# Mutating a minibinder at the surface of Fulvivirga CheD

The binder covered a surface of strands and loops on the probable chemoreceptor glutamine deamidase CheD from Fulvivirga, where exposed hydrophobic side chains lay alongside lysines, an arginine and a glycine-serine-cysteine loop. The 93-residue starting design met this surface with two helices and the loop between them.

Target sequence: MLVSAWMNTDYFLKPGELIVTKNPIHITTILGSCISVSLFDPVLKLGGMNHYMLPFWNGRDQNPFKYGNCAIKALIKRMVNNGAVHDRIIAGVYGGAFSSNSVFKIGHQNAMIAQEVLHEQGIKIHEQNVGGRYGRKIRFSVSTNEVIINYLN

Starting design: MSKEERRRRLERLQDRLLDLLFNLYERRFEKIVRDHNDDHDFDDDDDDDDDHFGHRFYNFANDPRIEKLQMAFDKAYSFIFMIFQKLMDLIDQ

Predicted starting complex, target first:
């Protein structure tokens, strides 16, 4: 009964937010140049996701979850604090669109920092859907690690 | 004025503009959510609302107002950040 109600639940993840939960919900967000990283422990069925806008914290902003280098580490820590075993955690990386004509390829930079931080932290990336010129809507199932991607063209 | 002082003034302006834009996003997002909740709080089938959590959860990613807000925010935020980074680079030349 309550499990079925949770499985129909969609939580919209805003820029600069971070969530980790065992609740069998869906986390949805919309990504242009921003990146969402998903983390999943397949034994616990524990999932988490962030949504960051820029690759590096500027030393001044009070919300570090806006920045990939901080937000990804924070997501990993919260997974482990909720019982995830570090070596079981697998990641997905989504977003990072950029125009080929853009002088500022911030989407590319955002994708690169995800790859760098996850590699440095020893977290395997099991799925990557980054780059290109189109934004994305994504829907992440916390309990199954499935992600549905719809491009915005 | 020294290069360091000009850079710091640009950094403060960038921080203020990005924070303002983020706050405008948050206020607009919350208004869209409130308008959605107000439109669905009055329900002829009150008995169904008491028994289900589904009416309290809405896939905002499918709301055209949220899609528009999110994409505009993404573009504006990135643009402001990049312009100020370029201005700071010019100071260092």
């Amino acid at each position: 009964m309550l499990v079925s109600a949770w499985m129909n639940t969609d939580y919209f993840l805003k820029p600069g937010e971070l969530i980790v939960t065992k609740n069998p919900i869906h986390i949805t967000t919309i990504l242009g140049s921003c990146i969402s990283v998903s983390l999943f422990d397949p034994v616990l069925k524990l999932g988490g996701m962030n949504h960051y806008m820029l690759p590096f914290w500027n030393g001044r902003d009070q919300n570090p979850f806006k920045y990939g280098n901080c937000a990804i580490k924070a997501l990993i820590k919260r997974m482990v604090n909720n019982g995830a075993v570090h070596d079981r955690i697998i990641a997905g990386v989504y977003g990072g669109a950029f125009s080929s004509n853009s002088v500022f390829k911030i989407g590319h930079q955002n994708a690169m920092i995800a790859q760098e931080v996850l590699h440095e932290q020893g977290i395997k990336i099991h799925e990557q859907n980054v780059g290109g010129r189109y934004g994305r809507k994504i829907r992440f199932s916390v309990s199954t690690n499935e992600v549905i991607i719809n491009y915005l063209n | 004025m020294s290069k360091e002082e000009r850079r710091r003034r640009l950094e403060r302006l960038q921080d203020r503009l990005l924070d303002l834009l983020f706050n405008l996003y948050e206020r607009r997002f919350e208004k869209i959510v409130r308008d959605h909740n107000d439109d669905h709080d009055f329900d002829d089938d009150d008995d169904d609302d008491d028994d289900h959590f589904g009416h309290r959860f809405y896939n905002f990613a499918n709301d055209p107002r949220i899609e528009k807000l999110q994409m505009a925010f993404d573009k504006a935020y990135s643009f402001i950040f990049m312009i100020f980074q370029k201005l700071m680079d010019l100071i260092d030349q």

Each trial mutated the working design, meaning the best binder so far, and was compared with it. All structures and outcomes were computed, and none was measured experimentally.

## 1. F29Y

F29Y, in helix 1, gave much lower predicted affinity. The phenylalanine had packed against target F12 and K14, whereas the tyrosine met L54 and I106 in a different binding pose. The original site may not have accommodated the added hydroxyl.

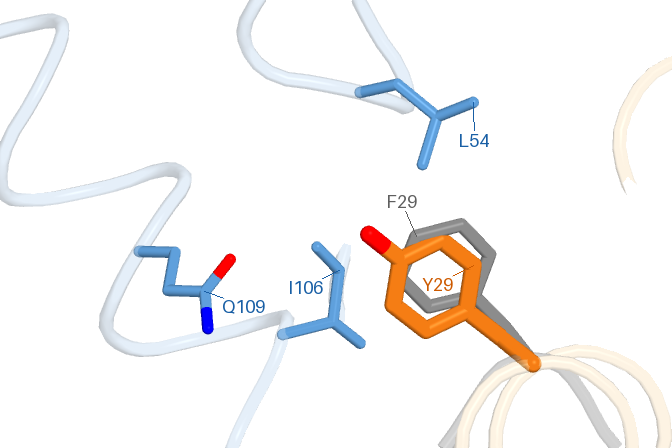
F29Y with target L54, I106 and Q109, the old binder overlaid on the new pose (old side chain gray, new orange, target residues blue). Only one of the repeated predictions is pictured each time, with dashes for its possible hydrogen bonds; the text goes by what most predictions agree on, which may be fewer bonds.

## 2. D15E

With D15E in helix 1, predicted affinity fell sharply. The aspartate's salt bridge to target R60 gave way to a different pose, with glutamate touching I30 and pairing with K137. Charge was preserved, so side-chain length probably mattered.

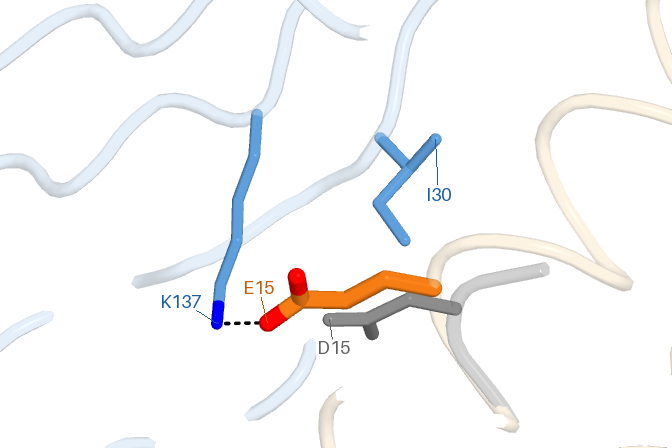
D15E with target I30 and K137, the old binder overlaid on the new pose.

## 3. E11D

Shortening a helix 1 acid through E11D left predicted affinity far lower. Glutamate had packed and paired with target R60, while aspartate paired with K137 in a shifted pose. Binder E30 also lost its salt bridge to target K14, and binder E67 its contact with L152, suggesting a cost from the wider rearrangement.

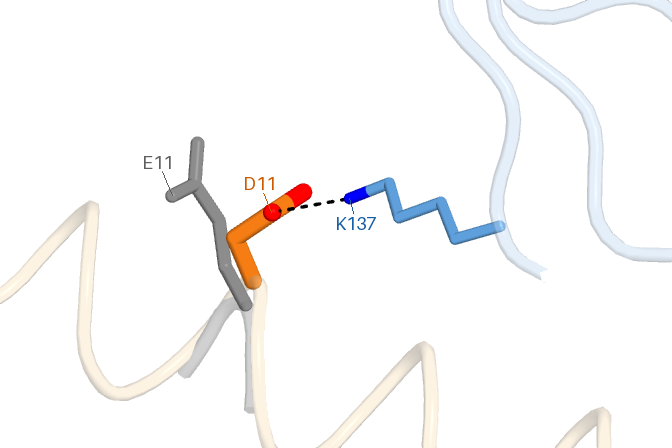
E11D with target K137, the old binder overlaid on the new pose.

## 4. F22M

Predicted affinity was much lower for F22M, also in helix 1. The ring had rested against target P15, M53 and K66, a patch that flexible methionine may have filled less well. The variant could not be placed reliably, leaving its contacts uncertain.

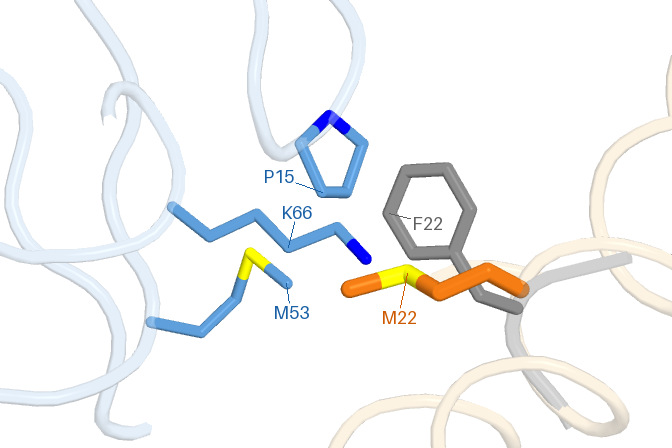
F22M overlaid on the earlier design's pose, with target P15, M53 and K66.

## 5. N62Q

The loop mutation N62Q left predicted affinity about the same. Asparagine had only grazed target K137. Glutamine hydrogen-bonded to target R60 and the N58 backbone, but in another pose that offered no advantage, and the starting design was retained.

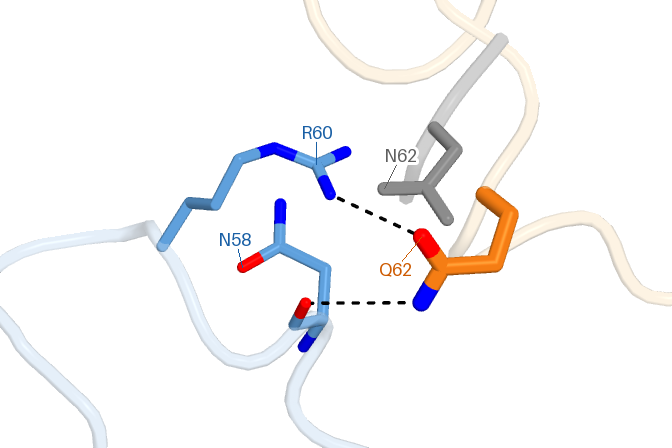
N62Q with target N58 and R60, the old binder overlaid on the new pose.

## 6. F81Y

F81Y, in helix 2, produced higher predicted affinity and entered the working design. Both rings packed against target L54 and I106, and binder S78 lost its hydrogen bond to target S33. The hydrophobic contact was thus preserved, but the contacts did not explain the gain.

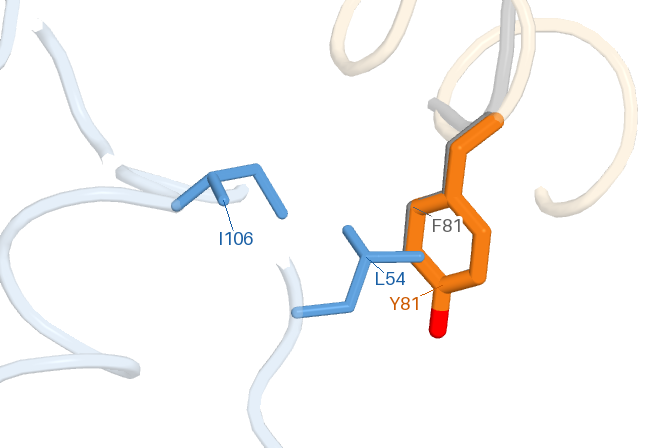
F81Y with target L54 and I106.

## 7. Y81R

Changing the same position again with Y81R made predicted affinity far lower. The contacts with target L54 and I106 disappeared, and arginine lay against F12 in a different pose. Those aliphatic residues apparently suited either aromatic ring better than a flexible, charged chain.

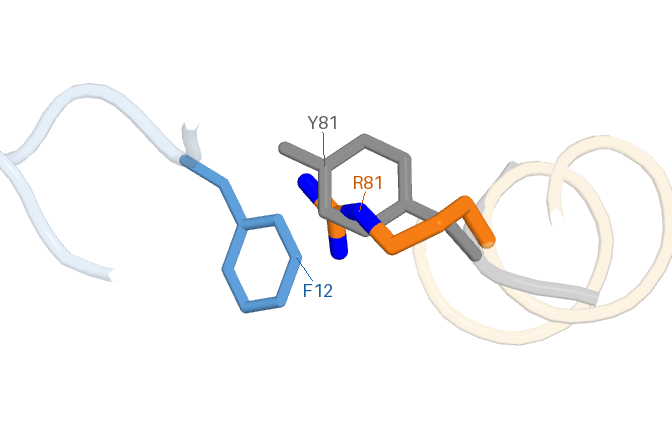
Y81R with target F12, the old binder overlaid on the new pose.

## 8. D15N

Neutralizing the helix 1 aspartate with D15N gave much lower predicted affinity. A hydrogen bond to target N58 replaced the salt bridge to R60, and binder E11 lost R60 as well. New contacts from binder R56 to target E17, and from binder F57 to target Y11 and I25, did not compensate. Together with D15E, this suggested that both charge and length mattered here.

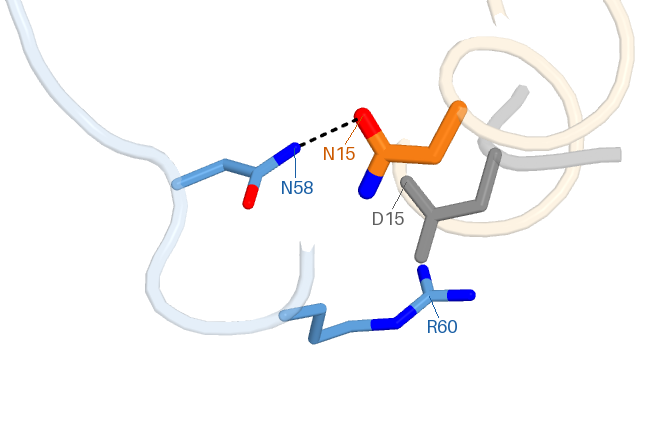
D15N with target N58 and R60.

## 9. L90A

Predicted affinity was essentially unchanged by L90A, near the binder's C-terminus in helix 2. Neither residue touched the target consistently, which probably explained the tolerance. Leucine was retained.

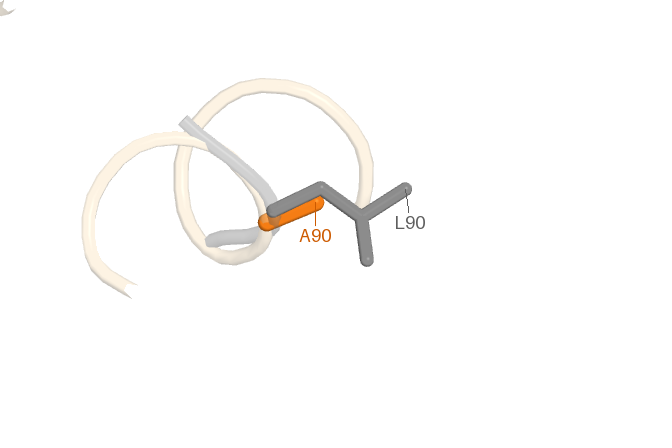
L90A, with no target residue close enough to be drawn.

## 10. A61G

A61G, in the loop, resulted in lower predicted affinity. Alanine had packed against target F12 and I30, with its backbone hydrogen-bonded to K137. Glycine only brushed these residues and T28. Losing the methyl group probably loosened both the packing and the loop.

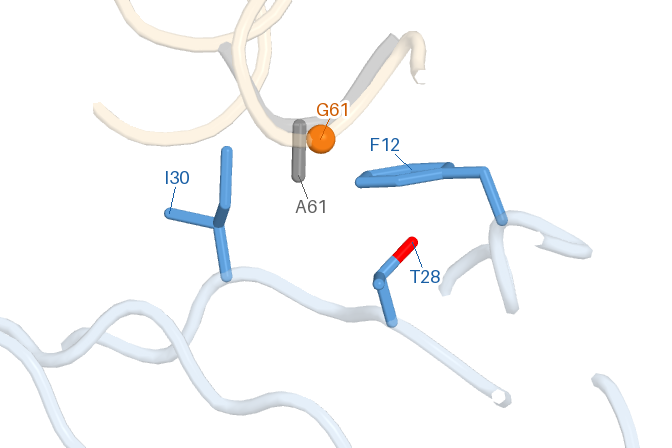
A61G with target F12, T28 and I30.

## 11. D74Q

With D74Q in helix 2, predicted affinity was higher, and the mutation joined F81Y in the working design. Aspartate had hydrogen-bonded to the target backbone at G32, S33 and C34, and to the S33 side chain. Glutamine bonded to the backbone at I30, G32 and C34 and packed against L31 and C34. Its longer, neutral side chain can both donate and accept hydrogen bonds, which plausibly suited this stretch of backbone. Binder A61, M71 and F79 gained packing with target K137, G135 and F104, respectively, while binder Q70 lost P15.

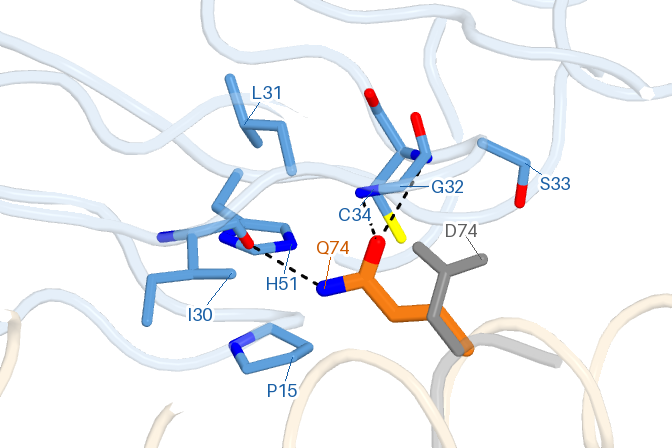
D74Q with target P15, H51 and the segment from I30 to C34.

## 12. E11T

E11T, in helix 1, made little difference to predicted affinity and was not adopted. Threonine scarcely reached target R60, so the salt bridge was lost, as was binder I83's contact with target F104. The bridge therefore seemed dispensable in this design, consistent with E11D having suffered from its shifted pose.

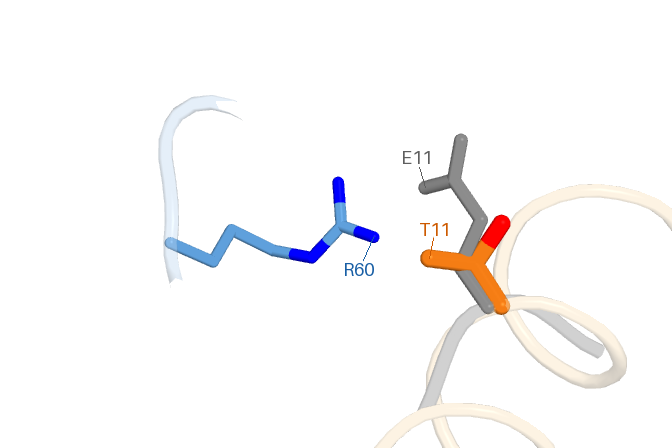
E11T with target R60.

## 13. Q70L

Predicted affinity held steady with Q70L in helix 2. Leucine kept glutamine's contacts with target F12 and I30 and added P15. Although chemically well matched to these residues, it brought no clear benefit, and glutamine stayed.

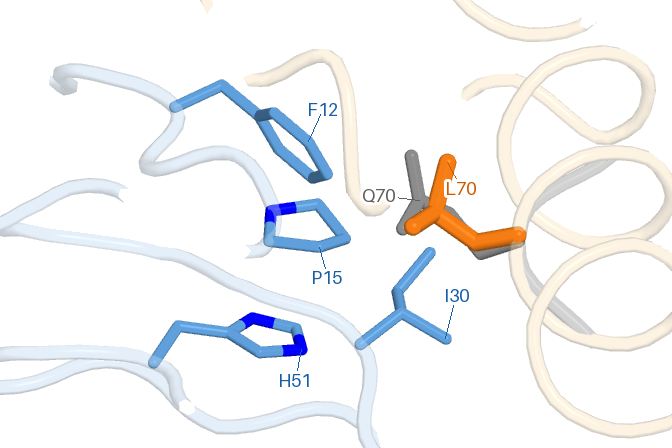
Q70L with target F12, P15, I30 and H51.

## 14. F73Y

Adding a hydroxyl in helix 2 through F73Y gave far lower predicted affinity. Tyrosine still packed against target P15 and M53, but the binder took a different pose. The hydroxyl may have fitted poorly at this nonpolar site, although the contacts alone did not show why.

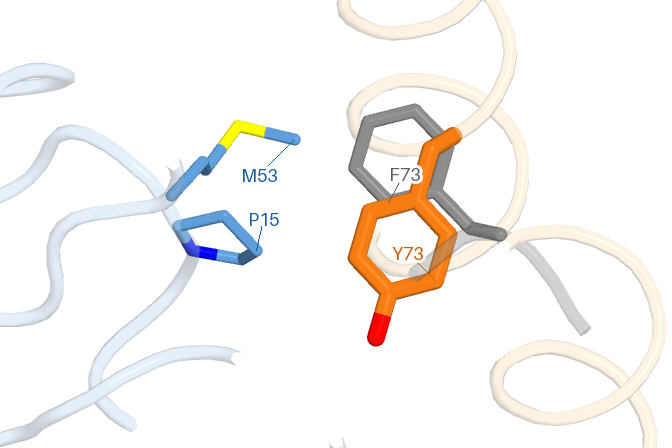
F73Y with target P15 and M53.

## 15. E67D

E67D, early in helix 2, lowered predicted affinity greatly. Glutamate had packed against target I30 and L152, whereas aspartate hydrogen-bonded to N58 and paired with R60 in a shifted pose. Binder N59 lost target D10, and binder A61 lost F12 and K137. Glutamate's extra methylene had probably supplied packing that aspartate could not.

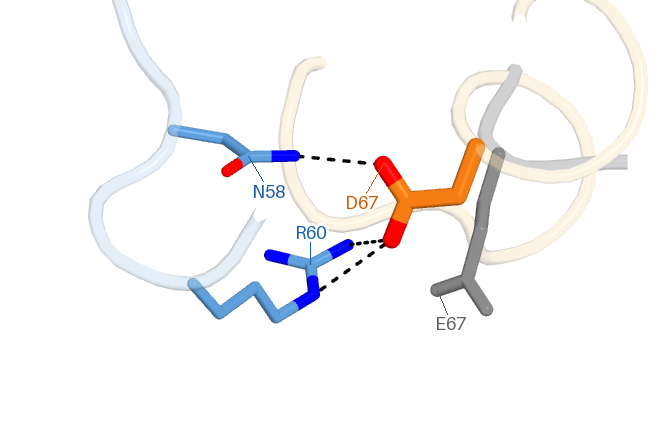
E67D with target N58 and R60, the old binder overlaid on the new pose.

## 16. Y58H

The loop mutation Y58H had no appreciable effect on predicted affinity. Both rings made only glancing contact with target D10, suggesting a peripheral position. Tyrosine was kept.

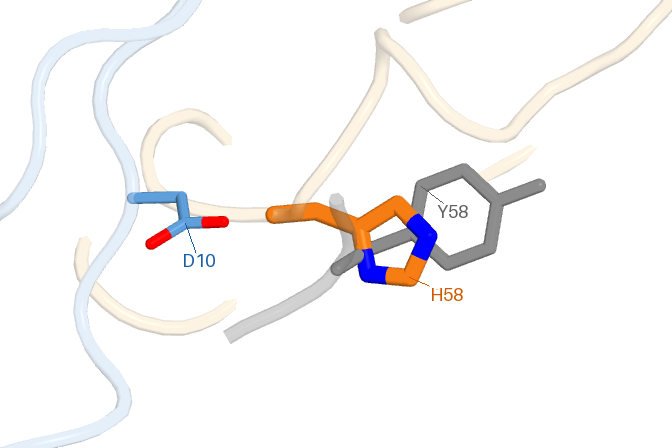
Y58H with target D10.

## 17. A61Q

For A61Q, in the loop, predicted affinity was much lower. Alanine had nestled against target F12, T28 and K137. In a shifted pose, glutamine instead packed against target F56 and hydrogen-bonded to its backbone. Binder N59 and M71 lost target D10 and G135, respectively. Taken with A61G, this implied room for a methyl group and little more.

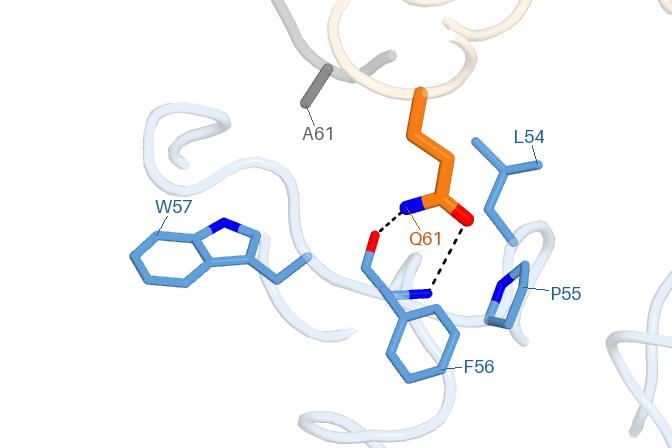
A61Q with target L54, P55, F56 and W57, the old binder overlaid on the new pose.

## 18. K86R

K86R, late in helix 2, returned similar predicted affinity and was not adopted. Either long, basic side chain packed against target F104, and the loss of binder M71's contact with target G135 carried no evident cost.

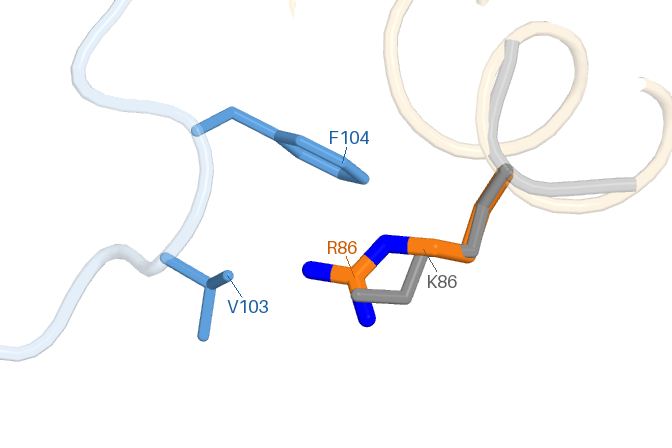
K86R with target V103 and F104.

## Final design and target preferences

The best design carried D74Q/F81Y, with far higher predicted affinity than the starting design and a confidently modelled interface.

Final design: MSKEERRRRLERLQDRLLDLLFNLYERRFEKIVRDHNDDHDFDDDDDDDDDHFGHRFYNFANDPRIEKLQMAFQKAYSFIYMIFQKLMDLIDQ

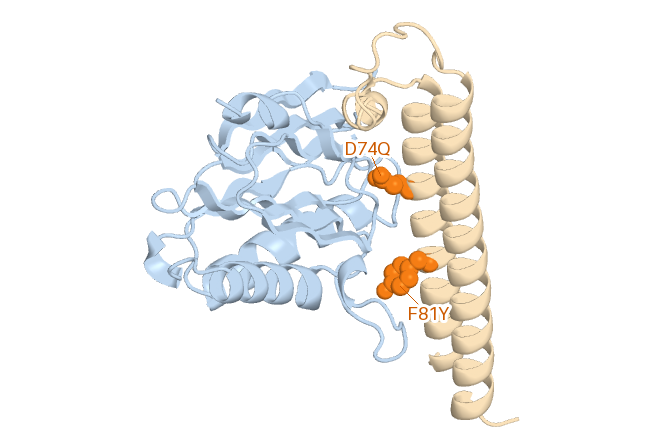
The final complex, with the target pale blue, the binder pale orange and the side chains that differ from the start as orange spheres.

The predictions favored an aromatic core: binder F22 and F73 against target M53 and its neighbors, binder F29 against target F12 and K14, and tyrosine at binder position 81 against target L54 and I106. Among polar residues, they favored glutamine at position 74 for the target's I30–C34 backbone, aspartate at 15 for target R60, and glutamate at 67 for packing against target I30 and L152. Position 61 was best served by alanine. Binder positions 58, 62, 70, 86 and 90 tolerated the mutations tried, and position 11 tolerated threonine.

The predictions argued against tyrosine at binder positions 29 and 73, methionine at 22, arginine at 81, and glycine or glutamine at 61. They also disfavored neutralizing D15 or swapping aspartate and glutamate at 11, 15 or 67, where even a change of one methylene came with an altered pose.